Substitutions in a minibinder against a DUF1934 domain-containing protein

The target is a DUF1934 domain-containing protein from Eubacteriales.

Target sequence: MTEKQTDTRDVVLEIVGTQRLNGDSDKIELTTVGTLQTEPETLVFRYTEQQEPPEEPIYVQVRLRRDQTEAEILRTGAYGSCLTIARGQRNLCRYGTPYGDVLMGIYGKAVEIQENAADGRVQLRYEIDINGTLASKNQLKIDYRITGSQGE

Starting minibinder: MRRRRGGQRRRIRFSPNMERRLRELAREMAAAGPEELARLRRQLSVILALLADVVSPREIVRIVEDLVEELRQ

Co-folded model of the target and the binder:
């Protein structure tokens, strides 16, 4: 077995979610900082959603398979969740909120990865249903840029 | 103890349509009695679920509840 090669870099993340249904469209944008862990078969983004003390932070992982078949968005902390986006498959997600859980079906349409030396882009497309009724067609775009210059 | 650092490092922005939806919901919540408030919170939970890929439910709830508090004065 060859040695695993894992590299972790600091990144600035620009995350854009688009939700569409029946001609309506919504967008939410998040700019934050985090890390990109590069593994032989996966990319793992990590960032923290800070809370006001005494509340615990919420830790986010976005894990993508390099073969572009699957991505996972995992939140841990007070209200954890795990969204699995797998091409051509429907996965259930029990999404916790302060007002109760929402059970949704996540039907993966696409997982796309474009990596460059100092930046990159990943895009996820999927559909959300609630009790079998289509609730939203989602696209998540993550643009990242590696920070920290060696020549500076 | 202390609040998180300033929003310069972390920033959330909503489209005008989503801002309108959240503000309208907050207005209804500010005027609601207990039974209607419970219904509106369930409605908000669905919106939170549709945004699960970008933000945690905690952050959106805080934004909406701050708006509700402001409207109640």
């Amino acid at each position: 077995m060859t040695e695993k090669q894992t590299d972790t870099r600091d990144v600035v993340l620009e995350i854009v979610g688009t939700q569409r249904l029946n001609g309506d469209s919504d967008k939410i944008e998040l700019t934050t900082v985090g890390t990109l862990q590069t593994e032989p078969e996966t990319l793992v983004f990590r960032y923290t959603e800070q809370q006001e003390p005494p509340e615990e932070p919420i830790y986010v992982q976005v894990r993508l398979r390099r073969d572009q078949t699957e991505a996972e968005i995992l939140r841990t902390g007070a209200y954890g969740s795990c969204l699995t986006i797998a091409r051509g498959q429907r996965n259930l997600c029990r999404y916790g909120t302060p007002y109760g859980d929402v059970l949704m079906g996540i039907y993966g349409k696409a997982v796309e990865i474009q990596e460059n030396a100092a930046d990159g882009r990943v895009q996820l497309r999927y559909e959300i249903d609630i009790n079998g009724t289509l609730a939203s067609k989602n696209q998540l775009k993550i643009d990242y840029r590696i920070t920290g210059s060696q020549g500076e | 103890m202390r609040r998180r650092r300033g929003g310069q490092r972390r920033r959330i922005r909503f489209s005008p349509n989503m801002e309108r939806r959240l503000r309208e919901l907050a207005r209804e919540m500010a005027a609601a009695g207990p039974e209607e408030l419970a219904r509106l919170r369930r409605q908000l939970s669905v919106i939170l679920a549709l945004l699960a890929d970008v933000v945690s439910p905690r952050e959106i709830v805080r934004i909406v509840e701050d708006l509700v508090e402001e409207l109640r004065q």

Every structure and binding outcome described here comes from computation, not experiment.

1. N17→R, in the binder's first helix, tightens the predicted hold on the target relative to the starting design. The asparagine forms hydrogen bonds with target D26 and the backbone of S25, whereas the arginine forms salt bridges with D24 and D26. A long, positive side chain probably suits this acidic stretch better than a short, neutral one. This design becomes the reference, against which designs are compared until one improves on it.

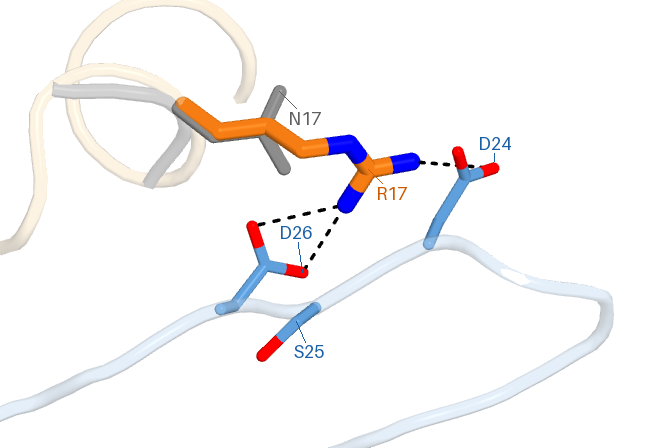
N17→R beside target D24, S25 and D26, with the old side chain in gray, the new one in orange and target residues in blue. The close-ups each come from a single predicted structure, whose polar contacts are dashed; the description keeps to bonds found in a majority of the models.

2. The variant with L48→N and V54→L is predicted to bind far worse than the reference. In the second helix, N48 still touches target T97, as the leucine does. In the following loop, V54 rests against target I15, I28 and L30 and bonds to R75 through its backbone. L54 keeps only I28 of these partners and lies along G17, T18, Q19 and D26 in a shifted pose. Leucine may be too large for the valine's site, although N48 could also contribute. Neither substitution is kept.

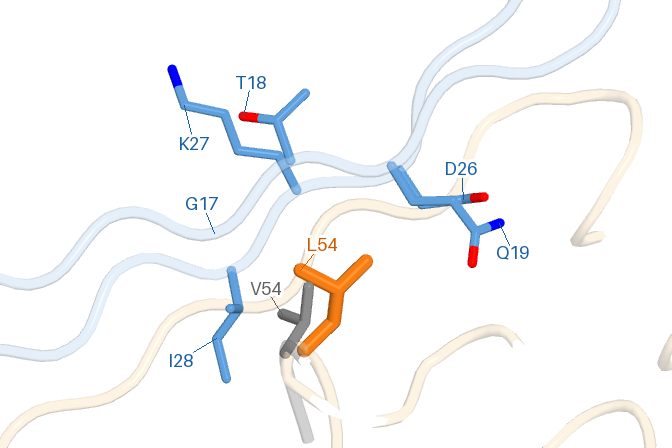
V54→L near target G17, Q19, D26 and I28, with the old binder laid onto the new pose.

3. With R5→L, in the first strand, predicted binding stays about where it is. The arginine bonds to the backbone of target Q50 and lies against Q51, while the leucine has no lasting partner. These contacts appear dispensable, and the reference is unchanged.

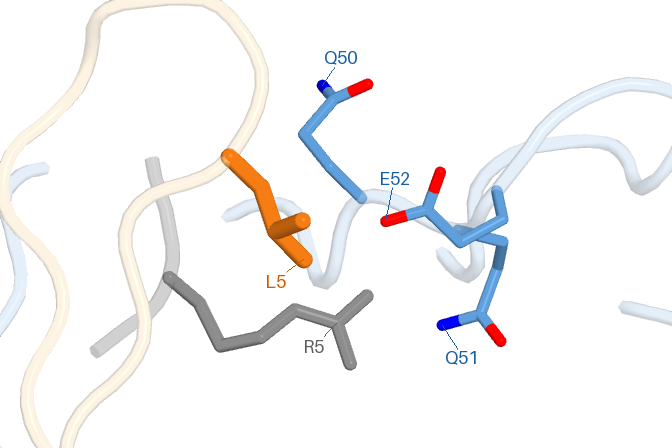
R5→L near target Q50, Q51 and E52, with the old binder superimposed on the new pose.

4. Set against the reference, A52→V gives weaker predicted binding. This loop alanine sits against target L83 and Y95. Valine keeps Y95 and the backbone bond to R75, but touches M104 in place of L83. Nearby, binder D53 loses its hydrogen bond to target N138, and binder V54 loses target L30. The branched side chain seems to disturb a closely fitted loop, and alanine stays.

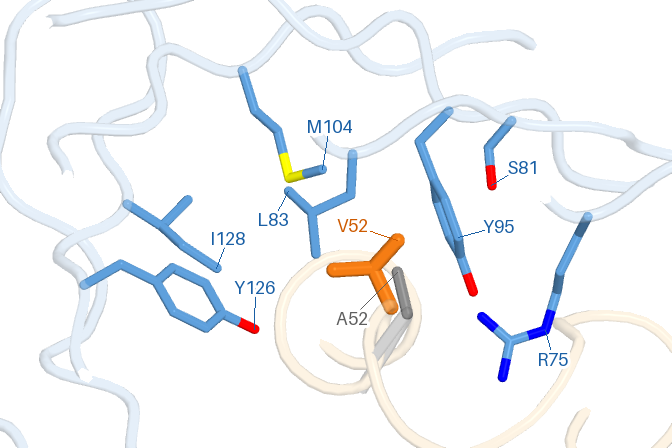
A52→V among target R75, L83, Y95 and M104.

5. For R10→L, in the second strand, the prediction is little difference. Leucine preserves the arginine's contact with target L30 but gives up a salt bridge to E49. The backbone bonds from binder R11 and R13 to target T31 and E29 disappear, while binder Q8 gains target L30 and T32 and binder R5 pairs with target E52. Gains and losses may roughly cancel, and the reference stands.

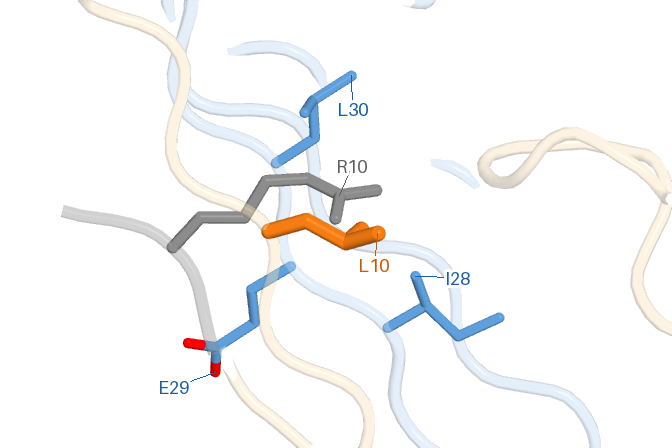
R10→L beside target I28, E29 and L30, with the old binder laid onto the new pose.

6. R5→Y with L48→K leaves the predicted hold far looser. The complex cannot be modelled reliably, so nothing shows what replaces the contacts of binder R5 with target Q50 and Q51, or of binder L48 with target T97. Since position 5 tolerates leucine, the new charge at 48 is a plausible cause, but an unproven one. Both substitutions are discarded.

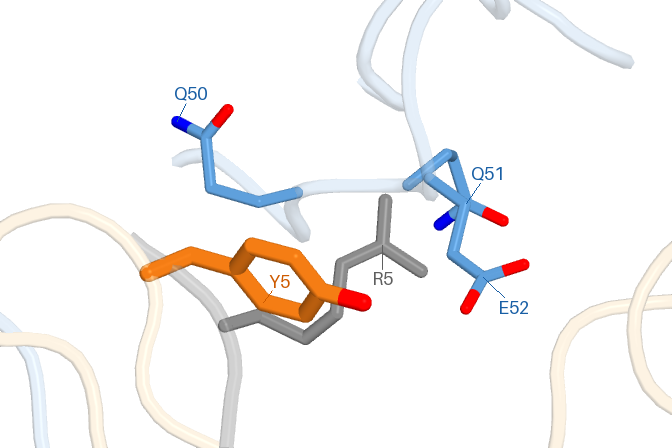
R5→Y near target Q50, Q51 and E52.

7. The design combining R17→K, R41→L and L50→F is predicted to bind far worse. In the reference, binder R17 pairs with target D24 and D26, while the second helix sets R41 against target Y99 and L50 against target I128 and S136. Lysine retains a positive charge, leucine removes one and phenylalanine adds bulk. With no dependable structure for the variant, their effects cannot be separated, and none is kept.

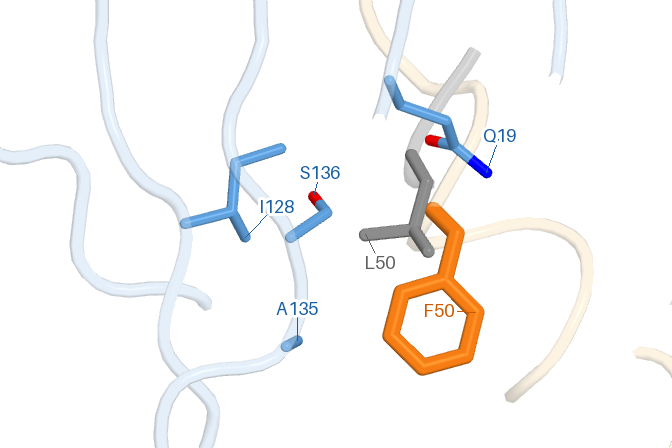
L50→F near target Q19, I128, A135 and S136.

8. When L50→K and R58→Q are made together, predicted binding goes up. K50 gives up the leucine's contact with target I128, keeps S136 and the backbone bond to N138, and adds a hydrogen bond to the backbone of A135. Lysine may suit this site because its chain can lie along the surface while its tip reaches a polar partner. In the third helix, Q58 keeps target Y79 but loses the arginine's salt bridge to E55. The gain cannot be assigned to either alone, and both enter the new reference.

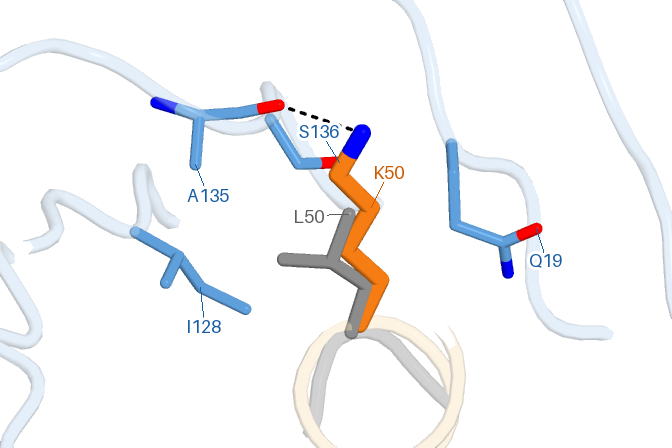
L50→K near target Q19, I128, A135 and S136.

9. Compared with this reference, R5→L, R13→T and L51→V together give weaker predicted binding. Binder R5 has no stable partner here, whereas L5 touches target Q50, Q51 and E52. In the second strand, T13 loses the arginine's salt bridge and backbone pairing with target E29 and pairs with K27 instead, suggesting that the strand slides by two residues. In the second helix, V51 retains the leucine's partners, target Q19 and I28. The strand changes, which also cost binder R10 its salt bridge to target E49, are the likelier cause. The reference stays.

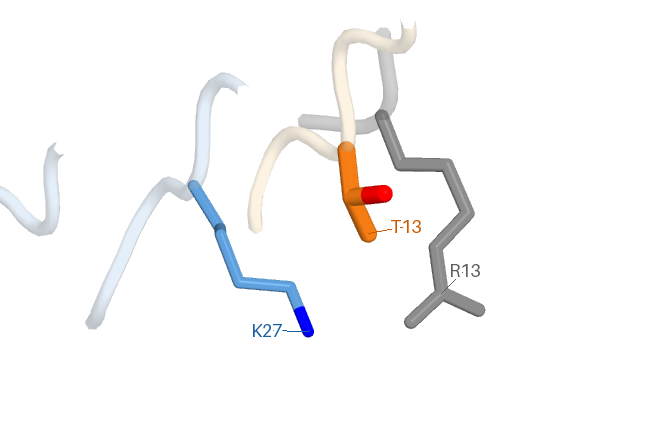
R13→T beside target K27, with the old binder superimposed on the new pose.

10. For S56→M, the prediction is a large loss. This serine, in the loop before the third helix, bonds to target E49 through both backbone and side chain. Methionine makes no lasting contact, the pose moves, and binder R10 also loses E49. A small hydroxyl side chain appears to anchor the loop in a way that a long, nonpolar one cannot. Serine is retained.

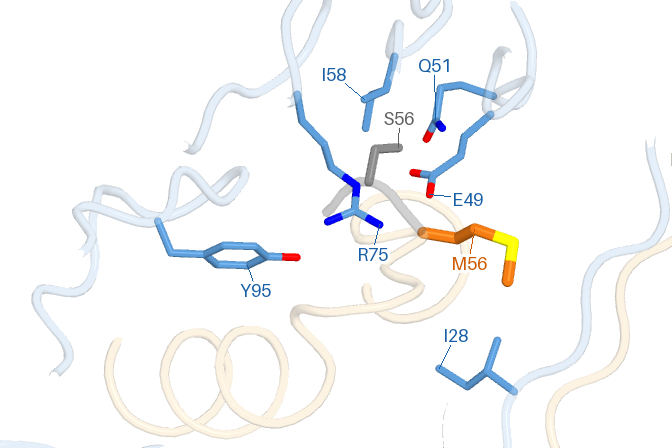
S56→M near target I28, E49, Q51 and R75.

11. R5→L with R13→T leaves the predicted hold looser than that of the reference. As in design 9, L5 touches target Q50, Q51 and E52, T13 trades target E29 for K27, and binder R10 loses target E49. The decline therefore does not require L51→V. The neutral result of R5→L in design 3 points to R13→T in this setting, although that comparison uses an earlier reference. The pair is dropped.

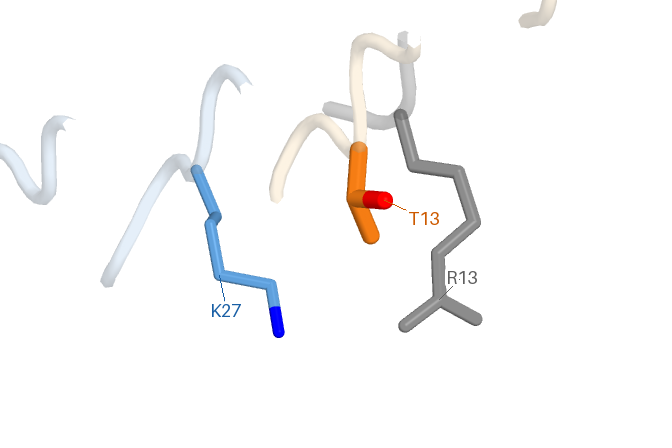
R13→T next to target K27, with the old binder laid onto the new pose.

12. The variant with L51→V and L67→E is predicted to bind about as well as the reference. The shorter V51 keeps target I28 but no longer reaches Q19. Position 67, in the third helix, has no steady partner on the target as either leucine or glutamate. Both substitutions seem tolerated, but neither is adopted.

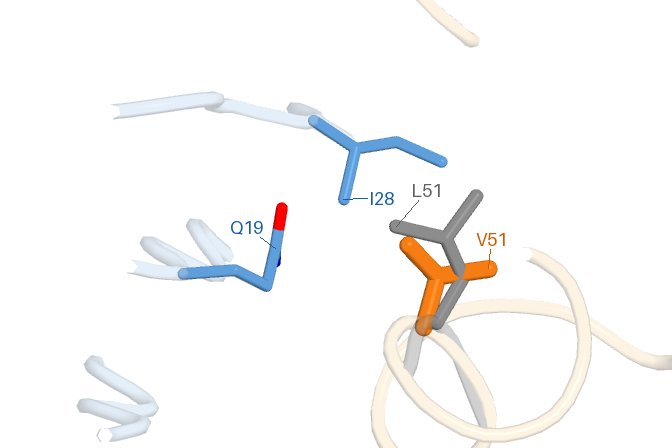
L51→V beside target Q19 and I28.

13. With I12→H, R13→S and A52→F, predicted binding falls sharply. Binder I12 rests on target I28, whereas histidine only grazes K27 and I28. S13 pairs with target K27 in place of E29. F52 keeps target L83 and Y95 and adds M104, but its backbone bonds to N138 instead of R75. Poorer nonpolar contact at 12 and crowding at 52 are both plausible, the latter agreeing with design 4. None is carried forward.

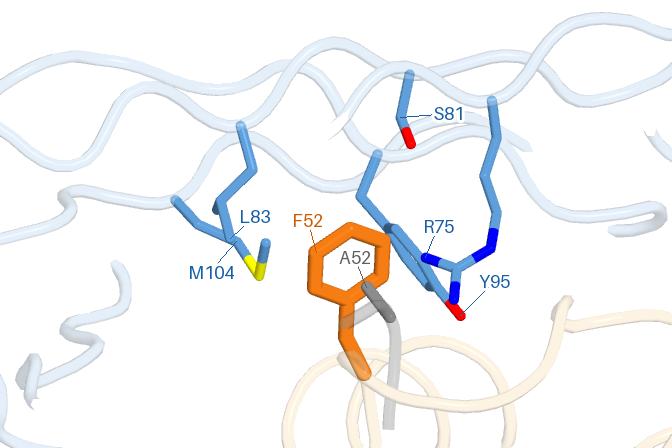
A52→F among target R75, L83, Y95 and M104.

14. Relative to the reference, R13→E with K50→A gives weaker predicted binding. E13 pairs with the backbone of target K27 and brings a negative charge close to E29, where arginine forms a salt bridge. A50 loses the lysine's contacts with target A135, and its backbone bonds to S136 instead of N138. Repulsion and the shortened side chain could each contribute, and the reference is unchanged.

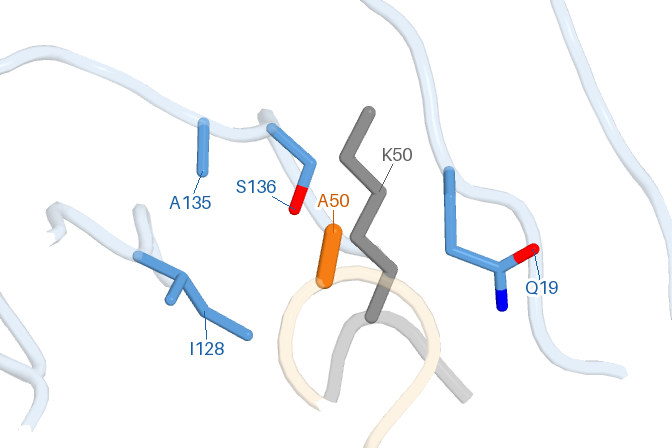
K50→A near target Q19, I128, A135 and S136.

15. For R10→L, R13→T and D53→G together, the prediction is an improvement. L10 keeps target L30 without the salt bridge to E49, and T13 again moves from target E29 to K27. In the loop, D53 hydrogen-bonds to target Y126 and lies against L140, whereas G53 bonds to R75 through its backbone. Glycine may spare the cost of burying a charge and let the loop settle. It is an attractive explanation, because the other two substitutions bring no gain in earlier designs, but it is not tested alone. All three enter the new reference.

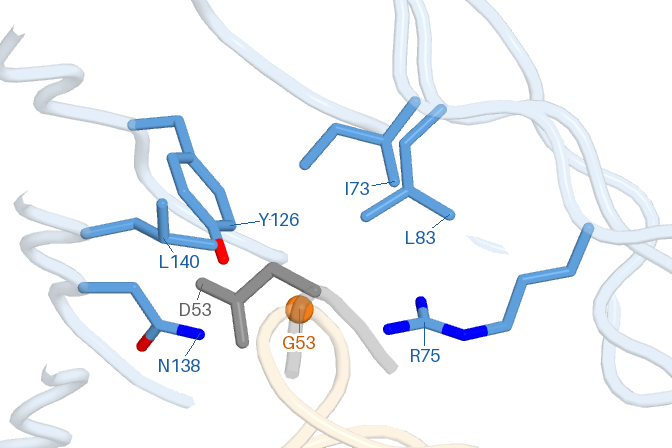
D53→G among target R75, Y126, N138 and L140.

16. Q8→I, L48→P and V54→S leave the predicted hold far looser. In the second strand, Q8 hydrogen-bonds to target T32 and the backbones of T48 and Q50, whereas isoleucine only brushes L30, T31 and T32. P48 exchanges the leucine's contact with target T97 for a backbone bond to Y95, and may distort its helix. S54 keeps target I28 but loses the valine's contacts with I15, L140 and R75. Any of these could be costly, and none is kept.

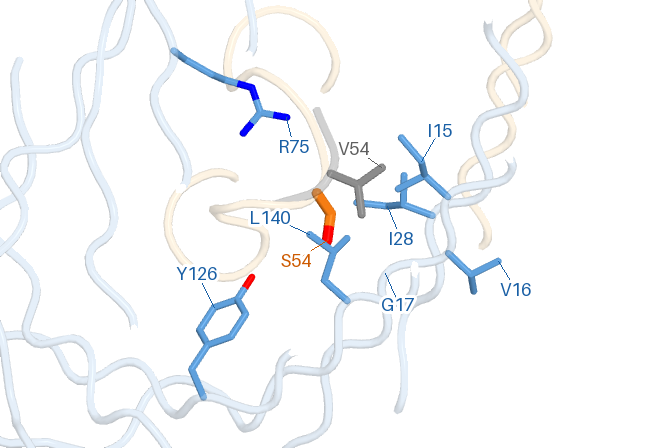
V54→S among target I15, I28, R75 and L140.

The best design is design 15, which carries R10→L, R13→T, N17→R, L50→K, D53→G and R58→Q. It is predicted to bind far better than the starting design, and its interface is modelled with confidence.

Final minibinder: MRRRRGGQRLRITFSPRMERRLRELAREMAAAGPEELARLRRQLSVILAKLAGVVSPQEIVRIVEDLVEELRQ

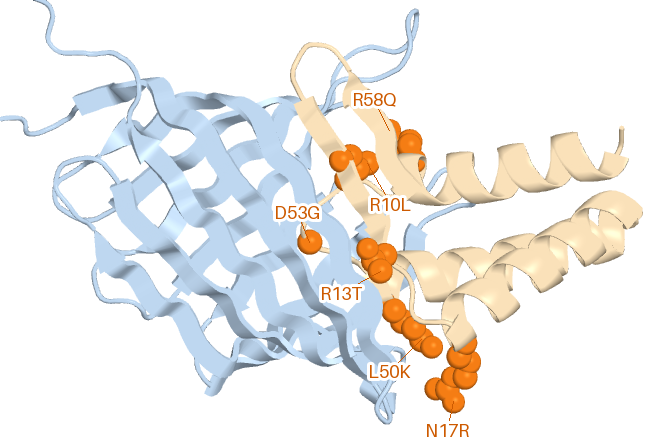
The final complex, with the target in pale blue, the binder in pale orange and the side chains that differ from the start as orange spheres.

The predictions favor a binder that pairs its backbone with the target strand from S25 to T31, sets nonpolar L10 and I12 against target L30 and I28, and offers polar Q8 to target T32. More than one alignment of this strand appears workable. Arginine is favored at binder position 17, facing the acidic target residues D24 and D26.

The binder's loop from 52 to 56 appears to need compact residues: alanine against target Y95, glycine bonding to R75, valine against I15, I28 and L140, and serine bonding to E49. The flanking helices cover target T97, P98 and Y99 with binder L44, L48, P57 and V61. Binder K50 beside target A135 and binder Q58 against target Y79 are favored as a pair.

The predictions most clearly disfavor valine at binder position 52 and methionine at 56. Replacing binder L48 or V54, or placing glutamate at 13 near target E29, also looks unfavorable, although these are tested only alongside other substitutions. Binder positions 5, 51 and 67 appear more forgiving.